# Nanobody substitutions against inorganic pyrophosphatase

The target is inorganic pyrophosphatase: MINPWHDVQIGKEAPEYVMGVIEIPKGSKGKYELDKKTGMLILDRVLFSAVHYPANYGFIPQTFCEDHDPLDILIISQIDIPSMTLVKAKVIGVMRMIDGGEADDKIIAVAADDQSVNYINDIDELPPHLMKEVHRFFEDYKKLESKEVKVEDFLGRDEAYRIIQESIELYDKNFRTQR

The starting nanobody, numbered sequentially like the target, is: QVQLQESGGGLVQAGGSLRLSCAASERISDFYGIGWFRQGPGKEREFAAAISWKFEITYYADSVKGRFTISRDNDKNTVYLQMNSLKPDDTAVYYCAARGKRSSGLASQESGYDYWGQGTQVTVSS

Computed backbone of the complex, before any changes:
């Protein structure tokens, strides 16, 4: 049984390029998450709010964060990408947020093989309205669930690289066998 | 070398309005964002508002949300803080600050800002 978190390689070009595992396609109202025990996707919930994911969303394999989950990634592409698709992603930035009182970082990237976006090298090159939509989505998507999410900042690729490298190191520490 | 200059401070009656300006010596478009912080008498300096430059995404402290509006003017290389419905508790020195593209701190934190202005006094009388 393949577990995408552990069995998919992050890629030799990390942190500049990483492999992303899509959980939730762009436009979805379904919040799908990797079930860590089975390696399948589980429908966590249908979003309560009248909102839809503004880009493809998933995780970076072989990463680990302080919240005990793999590092999240939002992958910008002209298409909605099916769940469980592996996508080579060019890292361009990070969105830093507070969710339920906990820090929660989301890597922002573009699909490396999508020519409509692969010319983008840093988050400040993105269309401003797209980032306003991302901001509003993450602050609003739990509002009818009576949960507060606050987006604290958008930072560029250098900070994203640092966060990715830290999550790789934490993964190696916690999941490398024997030592 | 980046230099920031605040202006527009002064004395105003409670319920009144002021508009602060922050002018930069160099192109503001070279930054991720501009923020305003304030330090009241006997208090620590606290976050008030910030704007991301490229995306115009705005951030506000809860204490000023709904009353203050941050905005920018690209042609004048200037960021504004419109302060409405002023209260005596808004009395403070207001500082403009800028975030470089290599900044690692948050927009709501002093550590997220690389360049600071000298401050302008705002006094709200009862």
């Amino acid at each position: 049984m393949i577990n995408p978190w552990h069995d998919v390689q992050i890629g030799k070009e990390a942190p500049e390029y990483v492999m992303g595992v899509i959980e939730i396609p762009k436009g979805s109202k379904g919040k799908y998450e990797l079930d860590k025990k089975t390696g399948m996707l589980i429908l966590d919930r249908v979003l309560f709010s009248a909102v839809h994911y503004p880009a493809n969303y998933g995780f970076i394999p072989q990463t680990f964060c302080e919240d005990h989950d793999p590092l999240d990634i939002l992958i910008i592409s002209q298409i909605d990408i099916p769940s469980m698709t592996l996508v080579k992603a060019k890292v361009i930035g990070v969105m830093r947020m507070i969710d339920g009182g906990e820090a929660d970082d989301k890597i922002i990237a573009v699909a490396a093989d999508d020519q409509s976006v692969n010319y983008i090298n840093d988050i400040d090159e993105l269309p401003p309205h797209l980032m306003k939509e991302v901001h509003r989505f993450f602050e609003d998507y739990k509002k009818l669930e009576s949960k507060e999410v606050k987006v604290e900042d958008f930072l560029g690729r250098d900070e994203a690289y640092r966060i990715i490298q830290e999550s790789i190191e934490l993964y190696d520490k916690n999941f490398r066998t024997q030592r | 070398q980046v230099q920031l200059q605040e202006s527009g401070g002064g004395l105003v009656q409670a319920g009144g309005s002021l508009r602060l300006s922050c002018a930069a010596s160099e192109r503001i478009s070279d930054f991720y964002g501009i923020g305003w912080f304030r330090q009241g008498p006997g208090k620590e300096r606290e976050f008030a508002a910030a704007i991301s430059w490229k995306f115009e995404i705005t951030y506000y402290a809860d204490s000023v949300k709904g009353r203050f509006t941050i905005s920018r003017d690209n042609d004048k290389n200037t960021v504004y803080l419109q302060m409405n419905s002023l209260k005596p508790d808004d009395t403070a020195v207001y500082y403009c600050a800028a975030r470089g593209k290599r900044s690692s701190g948050l927009a709501s934190q002093e550590s997220g800002y690389d360049y600071w202005g000298q401050g302008t006094q705002v006094t709200v009388s009862s």

Every structure and outcome here is a computed prediction of the interface, not a laboratory measurement.

## 1. L106→K

The first candidate makes the substitution L106→K in the nanobody's CDR3, and predicted affinity falls. The leucine rests against R96 on a target strand, whereas the lysine variant cannot be placed reliably. A compact nonpolar side chain can lie along an arginine's hydrocarbon stem. Lysine probably fits less well and brings a like charge close.

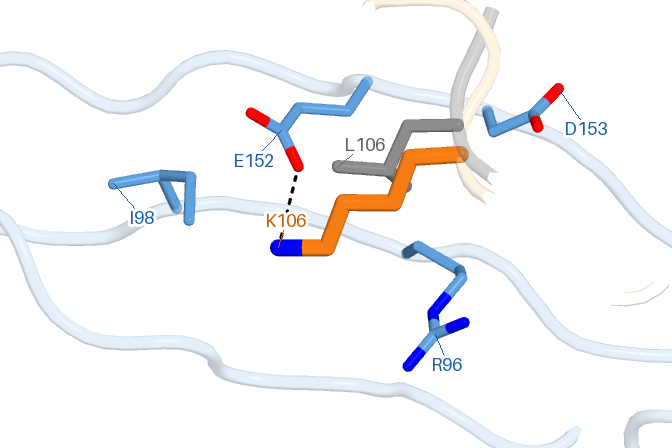
L106→K near target R96, I98, E152 and D153, with the old side chain gray, the new one orange and target residues blue. Only one of the repeated predictions is pictured each time, with dashes for its possible hydrogen bonds; the text goes by what most predictions agree on, which may be fewer bonds.

## 2. I57→G

With I57→G in CDR2, predicted binding is reduced. The isoleucine touches the target's helical H135 and strand residue F154. Glycine has no side chain to cover these rings, which may be why its position on the target is uncertain.

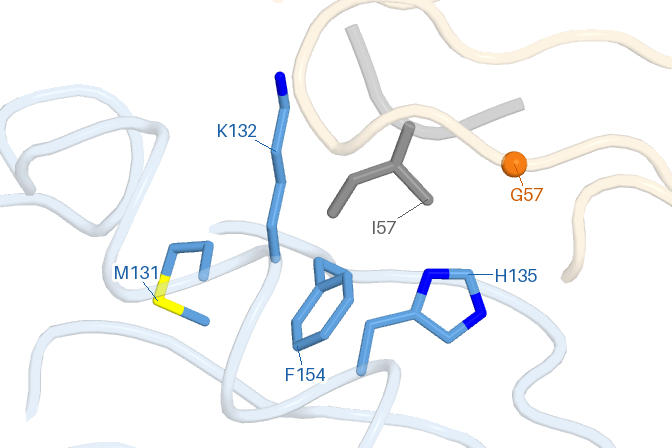
I57→G beside target M131, K132, H135 and F154.

## 3. I57→V

The substitution I57→V is inferior by the score to the running best, still the starting design. Valine keeps isoleucine's branching and nonpolar character, yet no dependable binding geometry emerges. Losing one carbon may be enough to loosen the fit against target H135 and F154.

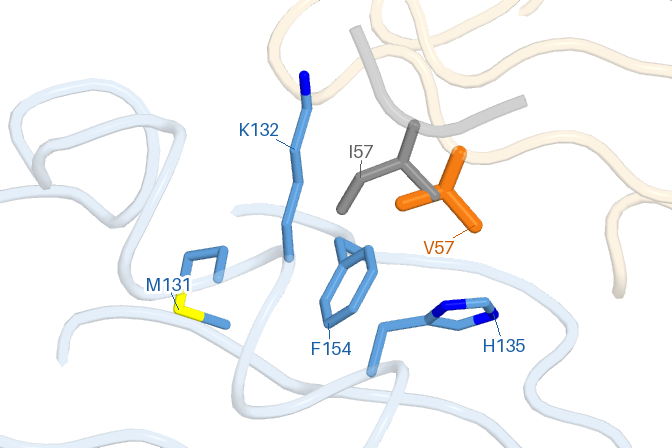
I57→V with target M131, K132, H135 and F154.

## 4. I57→W

This candidate carries I57→W, and predicted affinity decreases. The large indole ring yields no trustworthy arrangement in place of isoleucine's contacts with target H135 and F154. Since smaller and larger residues both lose, the site appears to select for shape as well as hydrophobicity.

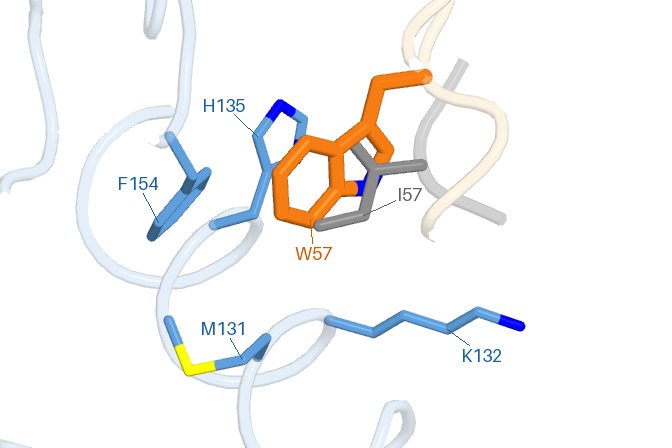
I57→W near target M131, K132, H135 and F154.

## 5. F55→Y and R99→S

Pairing F55→Y in CDR2 with R99→S in CDR3 reduces predicted binding. In the running best, F55 lies on a nonpolar patch of target I123, P128 and M131, while R99 forms a salt bridge with target D153. Tyrosine adds a hydroxyl at that patch, and serine cannot supply the charge. The complex becomes uncertain, and either substitution could be responsible.

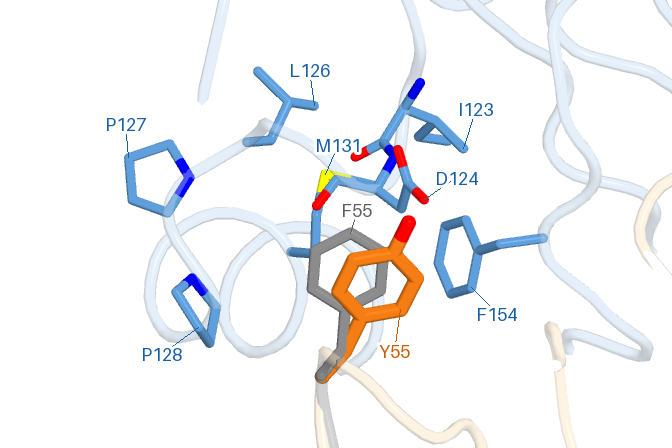
F55→Y laid onto the earlier design's pose, near target I123, P128, M131 and F154.

## 6. Y32→E and I57→L

Y32→E in CDR1 comes with I57→L, and predicted affinity falls. Y32 hydrogen-bonds to target D122 and the backbone of G156, and lies against D124, L155 and G156. Glutamate could be repelled by those aspartates, while leucine alters the branching that meets target H135 and F154. The candidate has no reliable placement, and the two effects cannot be separated.

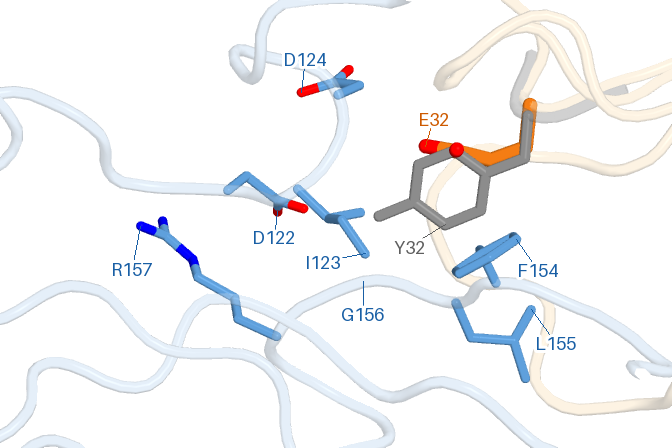
Y32→E superimposed on the earlier design's pose, with target D122, D124, L155 and G156.

## 7. Y32→I and A107→Q

Combining Y32→I with A107→Q in CDR3 raises predicted affinity. I32 gives up the tyrosine's contacts and makes no steady replacement. Q107 keeps alanine's packing and backbone hydrogen bond with target D153, and adds a hydrogen bond to the backbone of E152.

Elsewhere, nanobody L106 reaches target D153, K54 leaves P128, and R102 comes near the like-charged R157. The added bond to the strand plausibly offsets the losses, but neither substitution is tested alone. Both enter the running best.

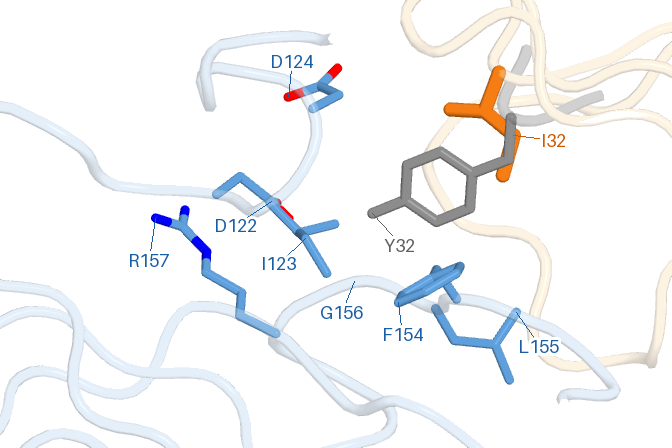
Y32→I beside target D122, D124, L155 and G156.

## 8. F55→W and S104→T

The candidate with F55→W and, in CDR3, S104→T is superior by the score. Tryptophan retains the phenylalanine's current contacts with target I123, D124, P128 and M131, extends to F154, and hydrogen-bonds to the backbone of L126. Its broad ring and NH group seem well suited to a nonpolar patch edged by backbone.

T104, like the serine, only grazes target L155 and E159, and no longer brushes R162. Nanobody K101 gains contact with target D122, R102 moves away from R157, and L106 leaves D153. The contacts point toward tryptophan without isolating its effect, and both substitutions are carried forward.

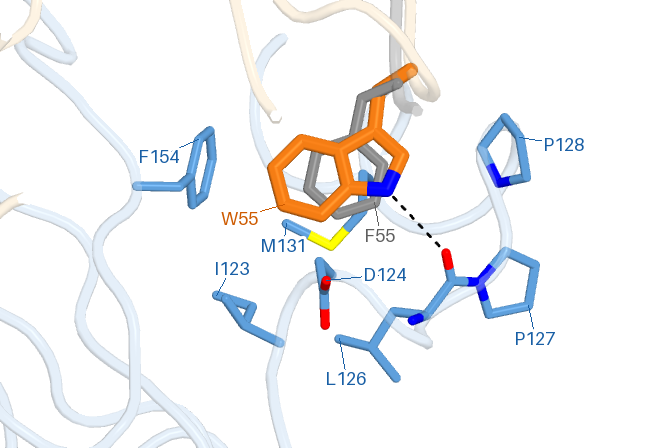
F55→W among target I123, D124, L126, P128, M131 and F154.

## 9. W55→D

Predicted affinity falls sharply with W55→D. The tryptophan spans the target patch from I123 to F154, while the aspartate variant has no convincing placement. A short, charged side chain probably leaves that surface uncovered, and may also be repelled by target D124.

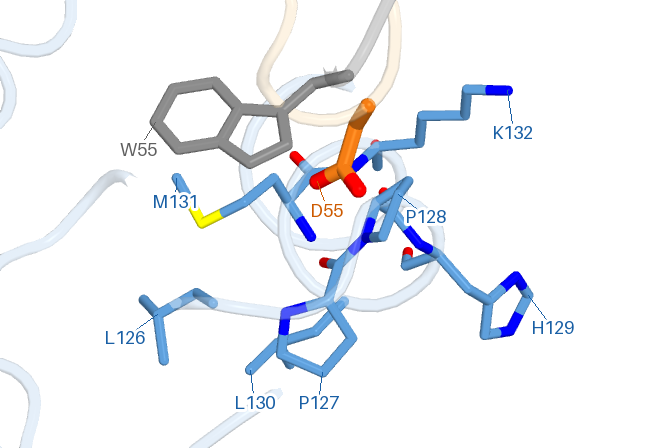
W55→D laid onto the earlier design's pose, near target L126, P128, M131 and K132.

## 10. Q107→L

The substitution Q107→L greatly reduces predicted binding and leaves the complex poorly defined. Glutamine's side chain hydrogen-bonds to the backbone of target E152, which leucine's cannot do. Nonpolar bulk seems ill suited to the polar strand edge at E152 and D153.

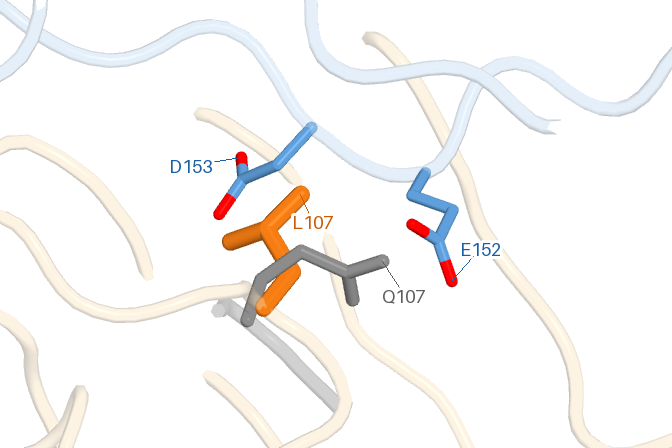
Q107→L superimposed on the earlier design's pose, beside target E152 and D153.

## 11. I32→L and I57→V

With I32→L and I57→V together, predicted affinity decreases steeply. I32 only skims target D124, whereas I57 now nestles against M131, H135 and F154. No reliable geometry is found for the pair. Valine already lost on its own in candidate 3, making it the likelier cause, though leucine may contribute.

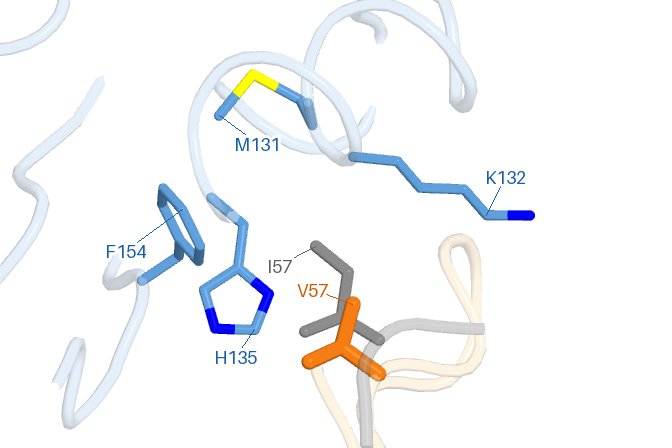
I57→V against target M131, K132, H135 and F154.

## 12. Q107→H

A candidate bearing Q107→H is inferior by the score. Histidine preserves the hydrogen bonds to target E152 and D153 and the packing against D153, and even adds packing against E152. These contacts do not explain the decline. Its ability to hydrogen-bond may, however, be why it fares less badly than leucine.

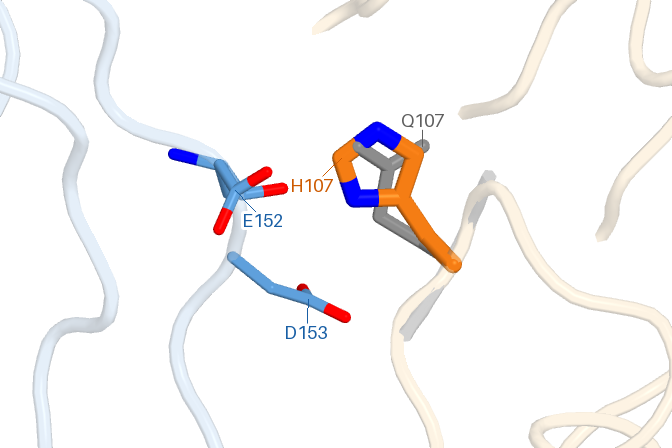
Q107→H beside target E152 and D153.

## 13. L106→Y

L106→Y brings a large decrease in predicted affinity. In the running best, the leucine touches target R96 and E152, and the tyrosine variant cannot be positioned with any certainty. Together with the lysine result, this suggests that the site prefers a compact aliphatic group to a longer side chain with a polar tip.

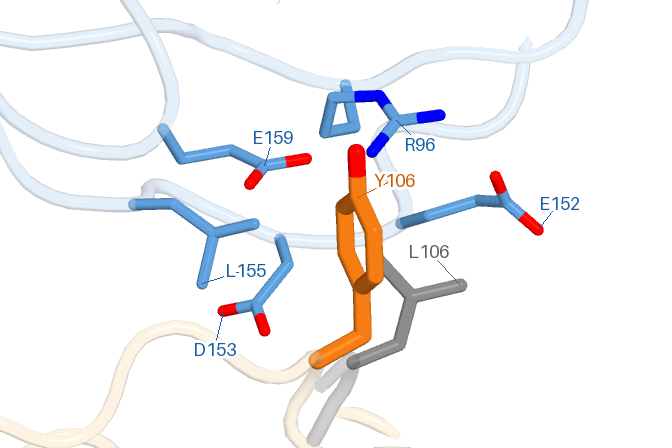
L106→Y laid onto the earlier design's pose, near target R96, E152, D153 and L155.

## 14. I57→Q and Q107→H

When I57→Q accompanies Q107→H, predicted binding is much reduced. Glutamine puts a polar amide where isoleucine meets target M131, H135 and F154, and histidine replaces the glutamine bonded to E152. Histidine alone cost less and kept a defined interface, which this pair lacks. The change at 57 therefore probably adds to the loss.

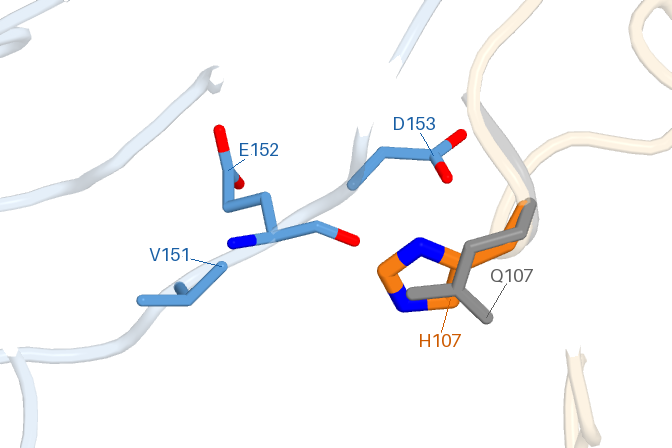
Q107→H superimposed on the earlier design's pose, with target V151, E152 and D153.

## 15. G105→L

With G105→L in CDR3, predicted affinity rises. Leucine, like the glycine before it, makes only glancing contact with target D153 and L155. The difference appears at nanobody R102, which gains a salt bridge with target D124, a hydrogen bond to the backbone of F154, and packing against L155. Meanwhile, nanobody W55 loses touch with target D124, and K101 with D122.

Replacing a flexible glycine may favor a loop shape that presents R102 to the target. L105 joins the running best.

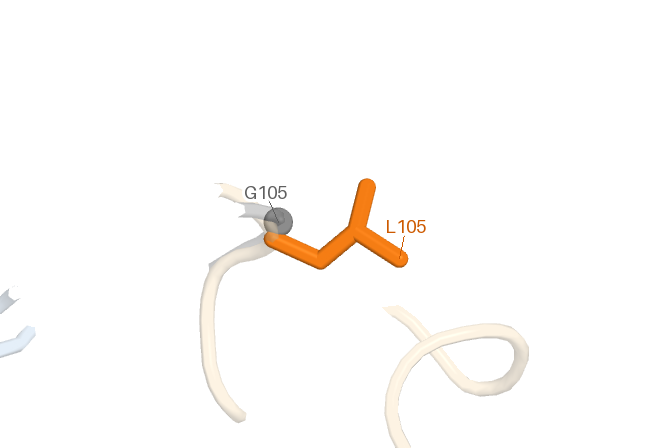
G105→L, with no target residue close enough to be drawn.

## 16. G112→A

The substitution G112→A in CDR3 improves predicted binding. Neither residue touches the target steadily, so the contacts offer no explanation. Alanine restricts the backbone more than glycine does and might steady the loop. A112 is kept.

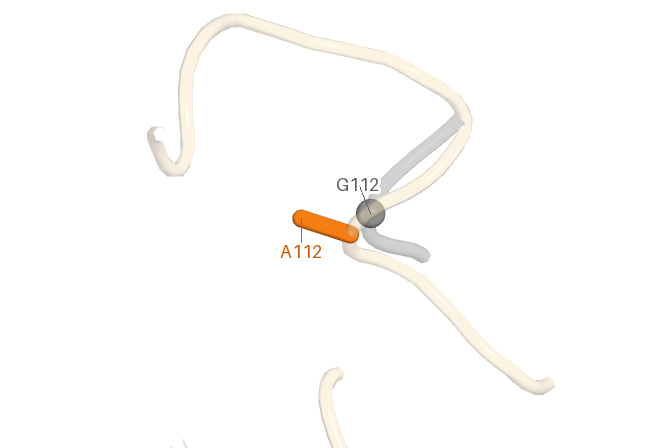
G112→A, with no target residue near enough to appear.

## The resulting design

The overall best is candidate 16, which carries Y32→I, F55→W, S104→T, G105→L, A107→Q and G112→A. Its interface is modelled with confidence, and it is far superior to the starting design by the score.

Its sequence is: QVQLQESGGGLVQAGGSLRLSCAASERISDFIGIGWFRQGPGKEREFAAAISWKWEITYYADSVKGRFTISRDNDKNTVYLQMNSLKPDDTAVYYCAARGKRSTLLQSQESAYDYWGQGTQVTVSS

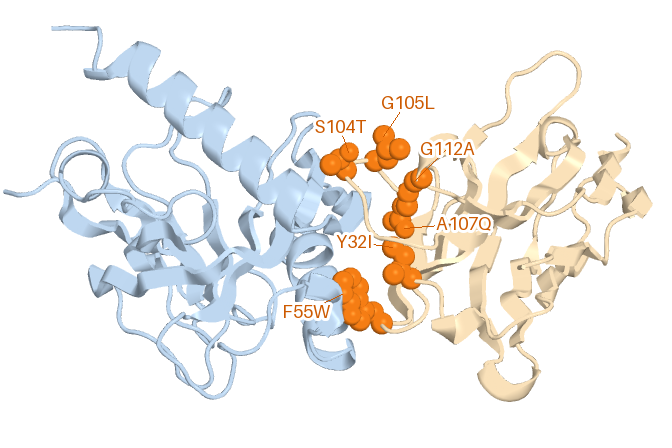
The whole final complex, with the target pale blue, the nanobody pale orange and side chains that differ from the start as orange spheres.

## What this target wants from a binder

The predictions favor nonpolar CDR2 side chains against the target's helices. Nanobody position 55 suits a large aromatic, with tryptophan covering target I123, P128, M131 and F154. Position 57 prefers isoleucine to every replacement tried, and finally rests against target M131, K132 and H135. Nearby, nanobody K54 touches target P128 and hydrogen-bonds to the backbone of D124.

Along the target's strands, the favored design has a hydrogen-bonding glutamine at 107 for E152 and D153, and a compact leucine at 106 for R96 and E152. Nanobody R99 and R102 supply positive charges for target D153 and D124, respectively. At the margins, nanobody Y59 meets target V151 and E152, framework residues Y60 and D62 engage K150, and T104 touches E159. Replacing the CDR3 glycines with leucine at 105 and alanine at 112 is also favored, possibly through loop shape.

The predictions argue against aspartate at 55, shrinking or enlarging I57, lysine or tyrosine at 106, and leucine or histidine at 107.